# Reading a Greasy Groove: Designing a Minibinder for a CheX-like Domain

A phenylalanine on an exposed loop dominates this site. Its broad aromatic ring offers a binder plenty of nonpolar surface but little to hydrogen bond with. Around it lie another phenylalanine, two tryptophans, a leucine and several prolines, with polar groups toward one edge.

The target is a chemotaxis phosphatase CheX-like domain-containing protein from Planctomycetaceae. The binder is a 69-residue helical minibinder. Both the structures and the binding outcomes here are computed, not measured, and any of them could be wrong.

Target sequence: MTEPYASPSAWIIPFCDAATEVFLCMLQATCQIQSIRPPDSAPPLESITIAIDLTGTAPGRVILSVAESVADQFVERLTGFGAEGDLGLLRDIVGEVANMVAGSGKGNLPQLGFLIGTPRQLTAEEFINLSANWPLRQTATLETSFGLCLLDVSWNFQFATPSADTPLPETV

Starting binder sequence: MKEEFKRILKEQGVNLPASEKDAMFDTFSRLLGEEGMREFMEFLRIEGPSSYREVMEAFLAFLVEKQRQ

Structure prediction before any mutation:
Amino acid sequence: MTEPYASPSAWIIPFCDAATEVFLCMLQATCQIQSIRPPDSAPPLESITIAIDLTGTAPGRVILSVAESVADQFVERLTGFGAEGDLGLLRDIVGEVANMVAGSGKGNLPQLGFLIGTPRQLTAEEFINLSANWPLRQTATLETSFGLCLLDVSWNFQFATPSADTPLPETV
Amino acid sequence: MKEEFKRILKEQGVNLPASEKDAMFDTFSRLLGEEGMREFMEFLRIEGPSSYREVMEAFLAFLVEKQRQ
């Protein structure tokens, strides 16, 4: 198939590469892209879902979603101890992994010059609400030593919204 | 180059207000520089995005491609 518009999947790759590096260097684990899903399908979010907002040229968001069993492995690899049901620790550690992925992804895509916010827990309901005005989204399923993980990256460039009295986009 | 950019989008059927196309051009030019913007406009001619979303995805894909070089 020769597509006239060829490469939406390419723009999440800097963040997938970032995840690969973080898993290898910080978690002693492998991580590679299994698949990238179309932007119009809802991803099957897992029980621990962490979002990091990006700011600067345009609003963005990096979301890491993992099963509790994967988060347990994150805790063991970063602390040397089991989480033992401590949901706060699980969320904090997944947040640290997400933060490292976002930071490495920023380094892999320096032209955008974005700033990385603080990690926060996201429910499936919050994800739906947050995605209502964010058409630029790609979701990757990552095959890792600990199991499958979801990485979702989205952007909200505000050039094409003809809402009444919407301010002109800021230049950086 | 701004009028050329808007002409490319018009020819490809991208239906946006002119003020929004101006803002897109200004932002892309700031991020890419003059030569980068010229290359991006050629990329747009080849790829043929026909909507706001496709233009923005092309921009992101272009940035990724440039980083690999």
């Amino acid at each position: 198939m020769t597509e006239p518009y060829a490469s939406p999947s390419a723009w999440i790759i800097p963040f997938c590469d970032a995840a690969t590096e973080v898993f290898l260097c910080m978690l002693q684990a492998t991580c590679q892209i299994q698949s990238i899903r179309p932007p119009d399908s809802a991803p099957p979010l897992e029980s621990i879902t962490i979002a990091i907002d990006l700011t600067g040229t345009a609003p963005g968001r990096v979301i890491l979603s993992v099963a509790e069993s994967v988060a347990d492995q994150f805790v063991e690899r970063l602390t040397g101890f089991g989480a033992e049901g401590d949901l706060g620790l699980l969320r904090d550690i997944v947040g640290e992994v997400a933060n490292m992925v976002a930071g490495s992804g920023k380094g892999n895509l320096p032209q955008l010059g974005f700033l990385i916010g603080t990690p926060r827990q996201l429910t499936a309901e919050e994800f739906i609400n947050l995605s209502a005005n964010w058409p630029l989204r790609q979701t990757a399923t990552l095959e890792t030593s600990f199991g499958l993980c979801l990485l979702d990256v989205s952007w909200n460039f505000q050039f094409a919204t003809p809402s009444a009295d919407t301010p002109l986009p800021e230049t950086v | 180059m701004k009028e050329e950019f808007k002409r490319i989008l018009k020819e490809q059927g991208v239906n946006l207000p002119a003020s929004e196309k101006d803002a897109m051009f200004d932002t892309f030019s700031r991020l890419l520089g003059e030569e980068g913007m010229r290359e991006f406009m050629e990329f747009l001619r080849i790829e043929g995005p026909s909507s706001y979303r496709e233009v923005m995805e092309a921009f992101l894909a272009f940035l990724v491609e440039k980083q690999r070089q």

The loop phenylalanine is target Phe159. In the starting model, binder helix 2 reaches it through Met24 and Thr27, while helix 4 runs across the rest of the site, from Tyr52 near Phe159 to Gln67 near target Asn108. This starting design is the first reference. Each round changes the current reference, and only a mutation set that is predicted to improve on it is carried forward.

## Leu60Glu

Binder Leu60, on helix 4, sits against target Trp11, Trp155 and Phe157. What happens when glutamate replaces it?

Prediction: the variant underperforms the reference in silico by a wide margin, so the reference stays. The model gives no trustworthy placement for Glu60. A likely reason is that a charged side chain suits these aromatic neighbors poorly.

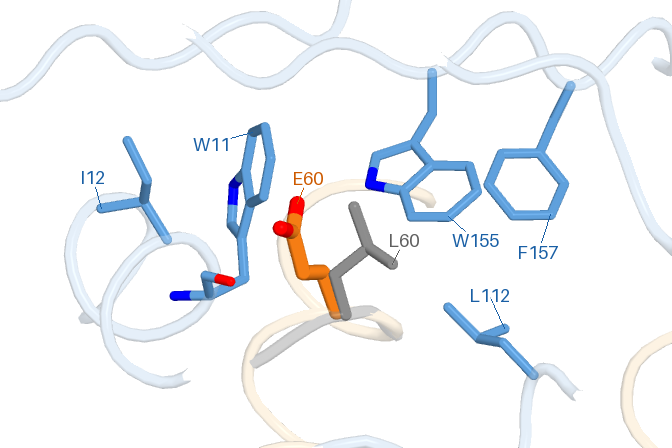
Leu60Glu laid onto the earlier design's pose near target Trp11, Trp155 and Phe157, with the old side chain gray, the new one orange and target residues blue. Each close-up shows one of several predicted models, with close polar atoms joined by dashes; a bond that most other predictions lack is treated as absent in the text.

## Glu20Arg and Glu57Gly

Glu20, on helix 2, touches target Ala160; Glu57, on helix 4, rests against target Leu136. Does the interface accept arginine at the first and glycine at the second?

Prediction: the pair is expected to hurt binding, and the reference is unchanged. Neither new residue is placed reliably. Glycine has no side chain with which to cover Leu136, which may contribute, but the two mutations are not separated.

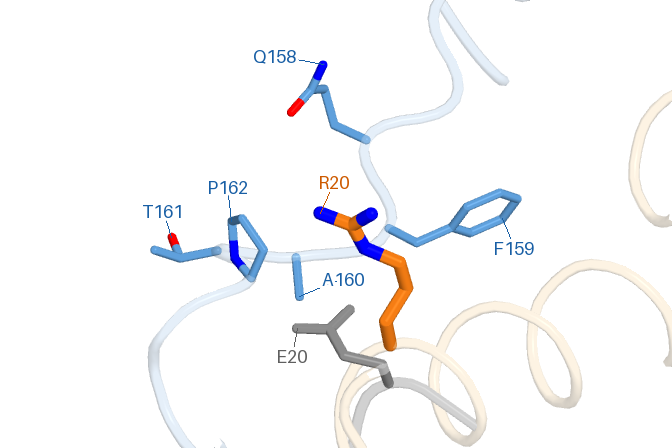
Glu20Arg near target Phe159 and Ala160.

## Met24Trp and Ala58Pro

Met24 lies on target Phe159. Ala58 touches target Tyr5, and its backbone hydrogen bonds to that residue. How does the design respond to tryptophan at 24 and proline at 58?

Prediction: this double mutant underperforms in silico and is dropped. The new contacts cannot be read with confidence. Proline generally fits badly inside a helix, a plausible cost here, though the larger Trp24 could also matter.

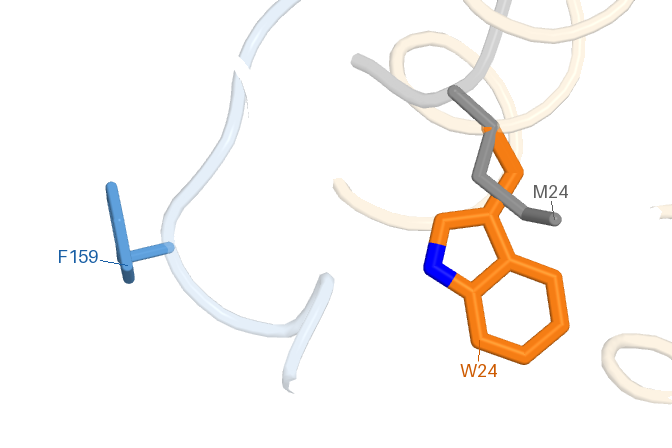
Met24Trp beside target Phe159.

## Met24Phe, Arg30Asp, Glu57Lys and Ala61Glu

Met24 and Glu57 contact target Phe159 and Leu136 respectively, whereas Arg30 and Ala61 have no lasting target contact. What is the combined effect of a new aromatic ring and three changes in charge?

Prediction: the set is expected to hurt badly, leaving the reference in place. No dependable pose shows where the four side chains go. The altered charges may be unfavorable, but nothing here isolates any one of them.

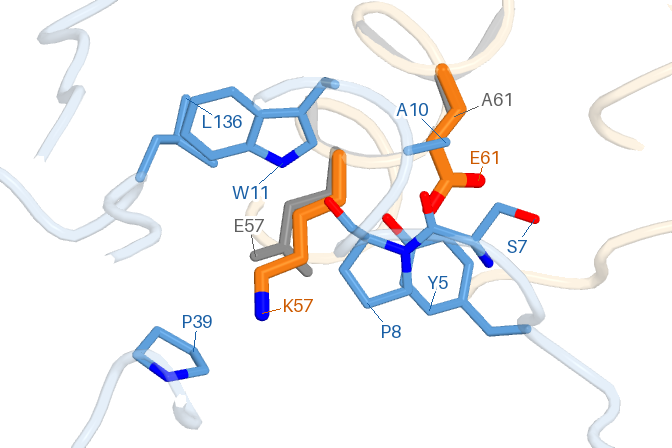
Glu57Lys and Ala61Glu laid onto the earlier design's pose near target Tyr5, Trp11 and Leu136.

## Arg30Thr, Gly48Ile, Ala58Ile and Val64Met

Val64 fits against target Trp11 and Pro14, and Ala58 meets Tyr5 through both side chain and backbone. Arg30 and Gly48 make no stable contact. Is there room for bulkier nonpolar residues at 48, 58 and 64, with threonine at 30?

Prediction: the combination falls behind the reference and is not kept. Its interface is not modelled confidently. Extra bulk at the contacting positions 58 and 64 may fit poorly, though the responsible mutation remains unknown.

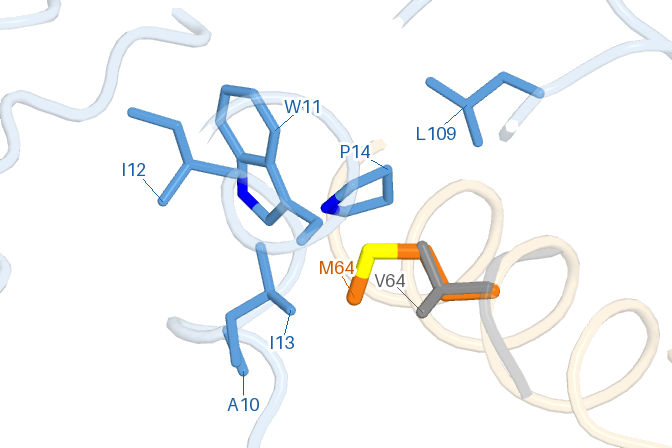
Val64Met near target Trp11, Pro14 and Leu109.

## Gly48Arg and Tyr52Glu

Tyr52 contacts target Phe159, and its side chain hydrogen bonds to the backbone of Phe157. Gly48, on a loop, has no steady partner. What follows when arginine and glutamate take their places?

Prediction: binding is expected to be about the same, so the reference does not change. Arg48 finds no lasting contact, Glu52 only grazes Phe159, and Glu20 loses its touch on Ala160. The contacts alone do not explain why these losses appear to cost so little.

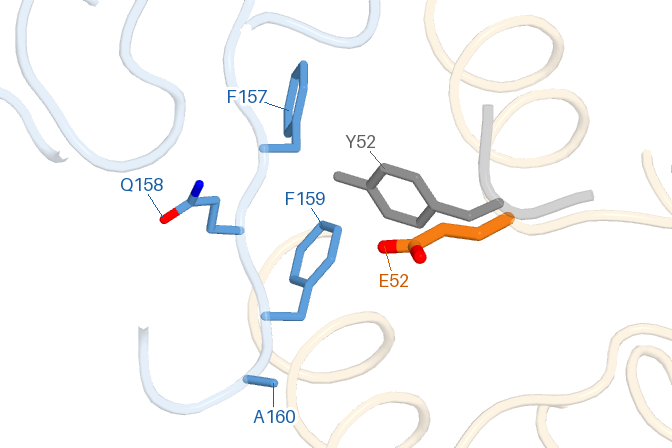
Tyr52Glu near target Phe157 and Phe159.

## Gln67Asn

Gln67, near the end of helix 4, lies against target Asn108 and Pro110. Does asparagine, with the same amide group on a shorter side chain, serve this polar edge?

Prediction: the mutation outperforms the reference in silico and becomes part of the new one. Asn67 is modelled with side-chain hydrogen bonds to the backbone of Asn108 and to Gln111, while Glu20 loses its contact with Ala160. The new polar pairing is a reasonable explanation for the gain.

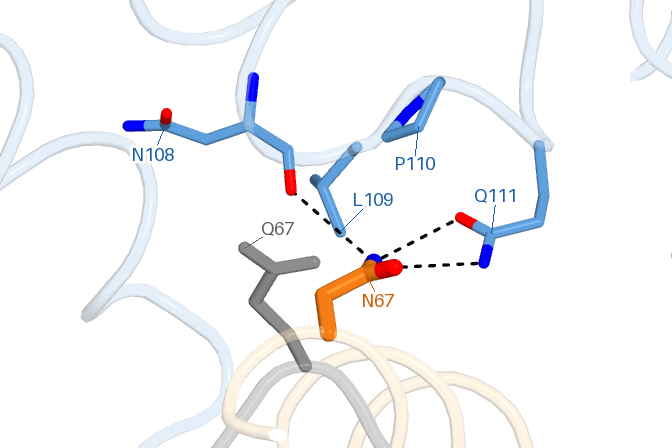
Gln67Asn near target Asn108, Pro110 and Gln111.

## Tyr52Trp and Phe59Trp

In the updated reference, Tyr52 still touches Phe159 and hydrogen bonds to the backbone of Phe157. Phe59 lies against target Leu112 and Phe157. What do two tryptophans do in this already aromatic region?

Prediction: the pair is expected to hurt severely, and the reference holds. Trp52 now meets Pro135, Leu136 and Phe159, and Trp59 keeps both contacts of Phe59. However, Glu57 loses Leu136, and Asn67 loses its hydrogen bond to the Asn108 backbone. The larger side chains may disturb their surroundings, despite adding contact of their own.

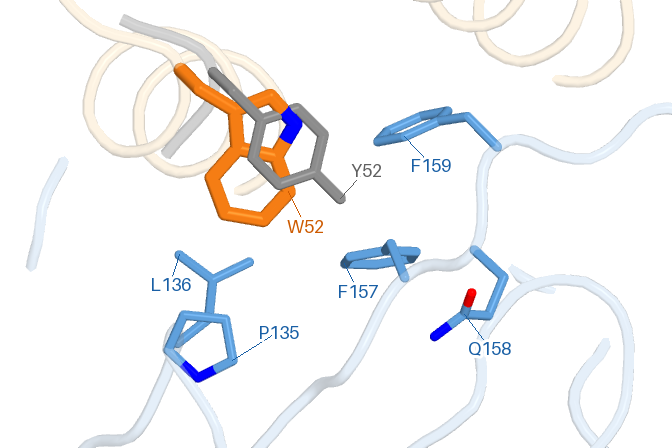
Tyr52Trp near target Pro135, Leu136 and Phe159.

## Phe28Trp, Arg45Trp, Ile46Val and Arg53Lys

Phe28 touches target Phe159, and Arg53 now makes only a slight contact with Leu136. Arg45 and Ile46, on helix 3, do not contact the target steadily. Are these four replacements tolerated together?

Prediction: the set underperforms by a large margin and is discarded. The model offers no reliable view of the altered contacts. Tryptophan's greater size at position 28 is one possible problem, but the other three mutations could share the blame.

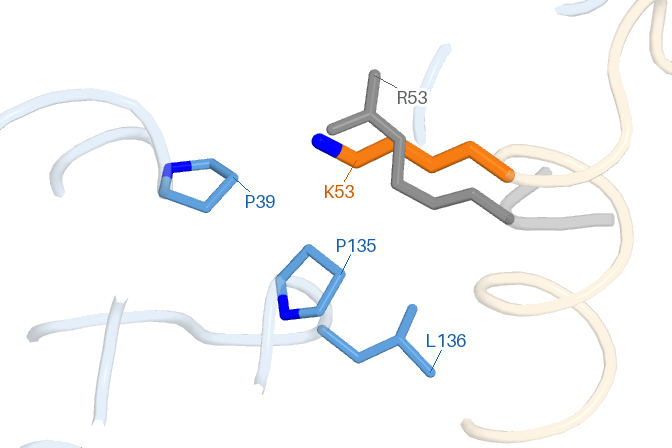
Arg53Lys laid onto the earlier design's pose near target Pro135 and Leu136.

## Ala23Ile and Arg53Phe

Ala23 rests on target Phe159, while Arg53 just reaches Leu136. What does more nonpolar surface at both positions bring?

Prediction: essentially no change, so the reference remains. Ile23 keeps the contact with Phe159, and Phe53 gains contact with Pro135 and Leu136. Added contact does not translate into a predicted gain, and the model does not show why.

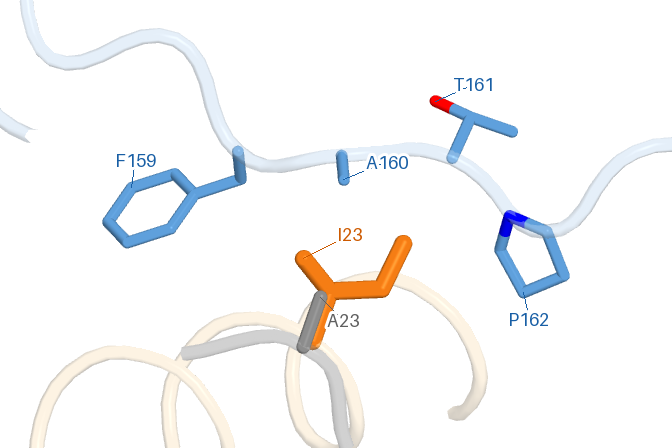
Ala23Ile near target Phe159 and Ala160.

## Val64Ala

Val64 is set against target Trp11 and Pro14. How much does the design depend on valine's modest bulk?

Prediction: a great deal, since alanine is far worse in the model and the reference stays. Ala64 has no confident placement. The smaller side chain probably leaves Trp11 and Pro14 less well covered.

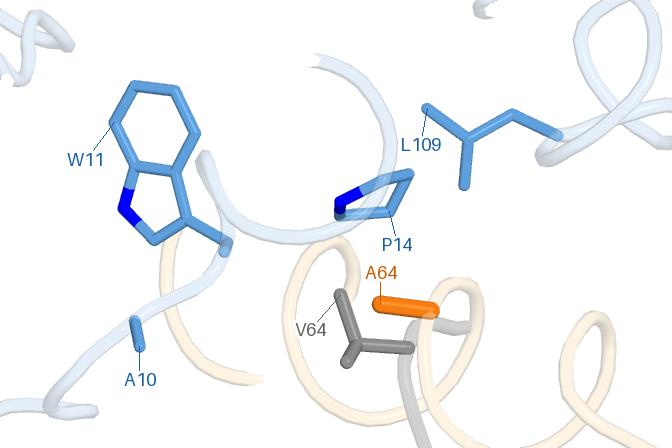
Val64Ala laid onto the earlier design's pose near target Trp11 and Pro14.

## Leu60Ser

Leu60 still contacts Trp11, Trp155 and Phe157. Does a small, uncharged polar residue work there?

Prediction: serine is expected to hurt strongly, and it is not adopted. Its contacts are unresolved. Serine is both smaller and more polar than leucine, a likely poor match for three aromatic neighbors.

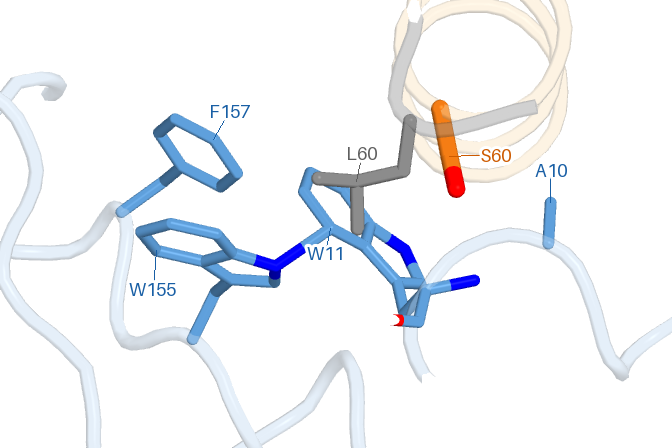
Leu60Ser near target Trp11, Trp155 and Phe157.

## Leu60Val

Valine keeps position 60 nonpolar but makes the side chain shorter. Is greasiness enough against Trp11, Trp155 and Phe157?

Prediction: no; the mutation trails the reference by a wide margin, and leucine is retained. The pose is again uncertain. Since valine is nonpolar, lost size is the likelier reason here.

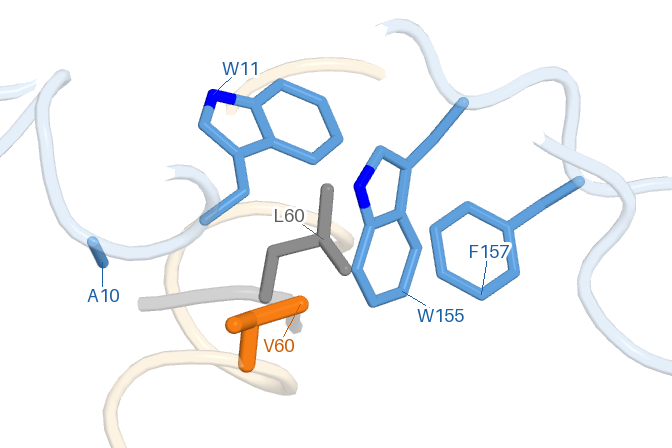
Leu60Val near target Trp11, Trp155 and Phe157.

## Tyr52Phe and Leu60Val

Tyr52 contributes a hydrogen bond to the Phe157 backbone as well as contact with Phe159; Leu60 covers the aromatic cluster. What if phenylalanine removes the tyrosine hydroxyl while valine shortens position 60?

Prediction: the double mutant is much weaker in silico, so the reference stands. No reliable contacts emerge. Leu60Val alone gives a similarly large predicted loss, so it may account for much of this one; the effect of Tyr52Phe remains unclear.

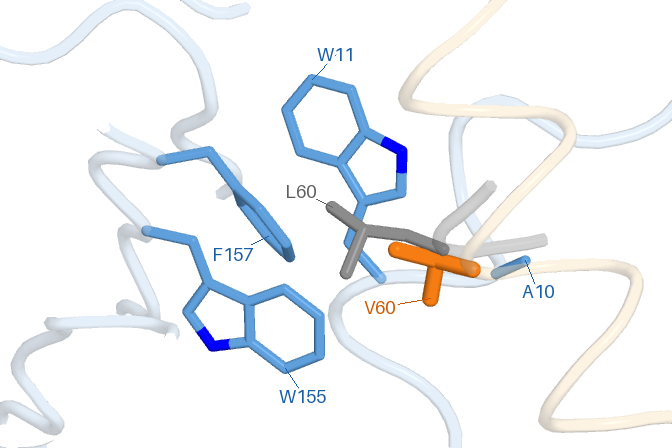
Leu60Val, from the Tyr52Phe and Leu60Val pair, near target Trp11, Trp155 and Phe157.

## Thr27Ile and Tyr52Glu

Thr27, on helix 2, touches Phe159, which Tyr52 approaches from helix 4 while hydrogen bonding to the Phe157 backbone. How do isoleucine and glutamate perform together?

Prediction: the pair is expected to help, and both mutations enter the new reference. Ile27 keeps the contact with Phe159, while Glu52 only skims it. A more nonpolar residue at 27 plausibly suits the phenylalanine, but the pair does not prove which mutation matters.

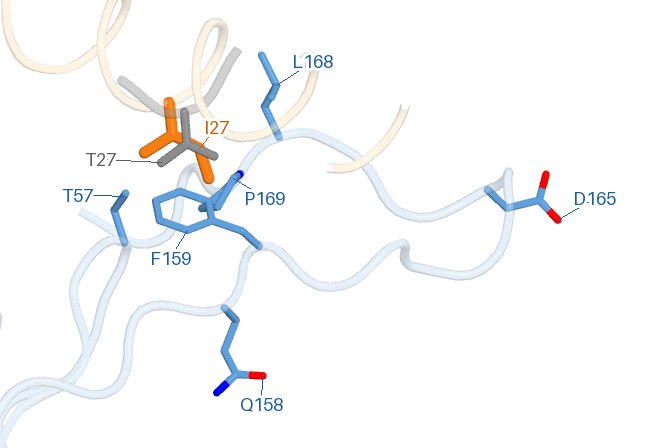
Thr27Ile near target Thr57 and Phe159.

## Glu20Gln, Ala23Gly, Met56Thr and Leu63Ile

Glu20 contacts Phe159 and Ala160, and Ala23 brushes Phe159. Met56 meets Leu136, Phe157 and Phe159, while Leu63 lies against Gln111 and Leu112. What is the result of changing all four?

Prediction: the set outperforms the reference and replaces it. Gln20 touches its neighbors more lightly, Gly23 still grazes Phe159, and Thr56 and Ile63 keep the contacts of their predecessors. Elsewhere, Ile27 gains Thr57 and Glu52 settles more firmly on Phe159. Those gains may help, but credit cannot be divided among the four.

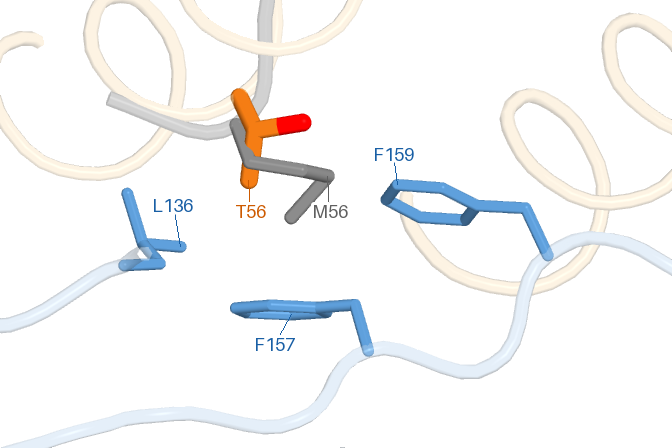
Met56Thr near target Leu136, Phe157 and Phe159.

## Leu32Ile and Pro49Val

Leu32, on helix 2, lightly touches target Gln111, and Pro49 lies on a loop without a steady contact. Does reshaping these nonpolar residues matter?

Prediction: hardly at all, and the reference is kept. Ile32 makes a firmer contact with Gln111, Val49 remains uninvolved, and Phe59 loses Leu112. The gain and loss may offset each other.

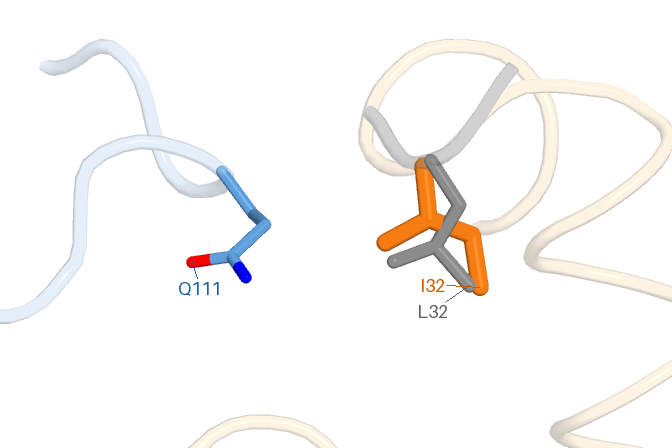
Leu32Ile near target Gln111.

## Val64Ala in the updated reference

Val64 retains its place against Trp11 and Pro14, though the surrounding binder has changed. Is alanine received differently in this background?

Prediction: it is again far worse than the reference, so valine stays. The new pose is not dependable. Loss of nonpolar bulk remains the simplest explanation in both backgrounds.

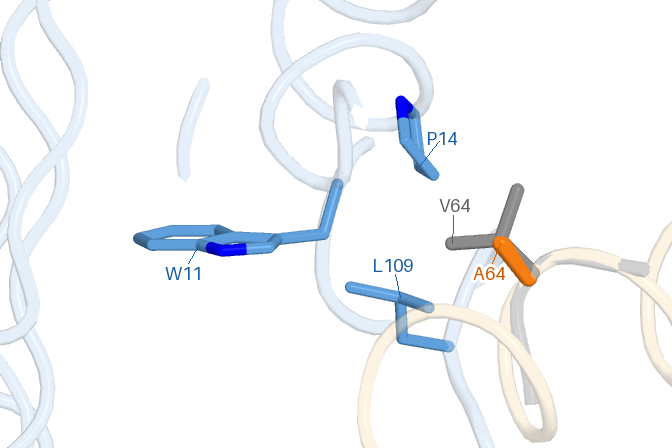
Val64Ala laid onto the earlier design's pose near target Trp11, Pro14 and Leu109.

## The final design

The best design overall carries Glu20Gln, Ala23Gly, Thr27Ile, Tyr52Glu, Met56Thr, Leu63Ile and Gln67Asn. It is predicted to bind far better than the starting design, with a confidently modelled interface.

Final binder sequence: MKEEFKRILKEQGVNLPASQKDGMFDIFSRLLGEEGMREFMEFLRIEGPSSEREVTEAFLAFIVEKNRQ

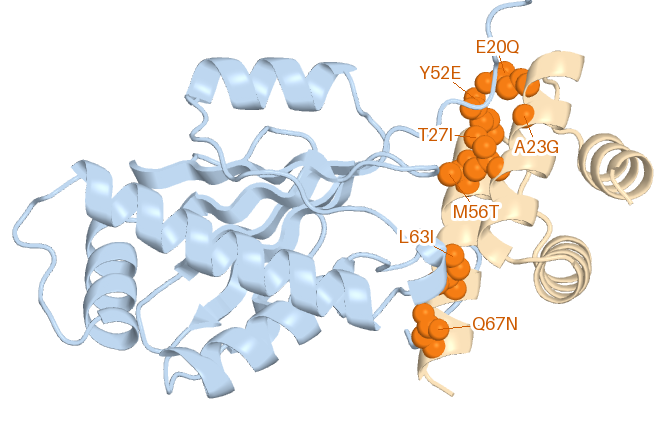
The whole final complex, with the target pale blue, the binder pale orange and the side chains that differ from the start shown as orange spheres.

## What this target wants from a binder

The predictions favor a nonpolar helix 4 centered on Leu60 and Val64. At 60, leucine's size and greasiness both seem important: glutamate, serine and valine are all expected to hurt badly beside Trp11 and Trp155. At 64, valine suits Trp11 and Pro14, and trimming it to alanine looks costly in both backgrounds. Methionine there appears only in a losing group, so its own effect is unknown.

The polar edge calls for something different. Asn67 is favored over glutamine when tested alone, with modelled hydrogen bonds to Asn108 and Gln111.

Around Phe159, nonpolar Ile27 belongs to a favorable pair. Tyrosine at 52 does not appear essential, since glutamate occurs in one neutral pair and one favorable pair. Gln20, Gly23, Thr56 and Ile63 work as a set, but their separate values are unknown.

The predictions advise against putting charge or small side chains at 60, or shrinking 64. Caution also makes sense before enlarging Met24, Phe28 or Phe59, or replacing Ala58 or Glu57, because such mutations appear only in losing combinations. Finally, more contact is not always better: Phe53 and Ile32 both gain contacts in the model, yet neither pair containing them is expected to improve binding.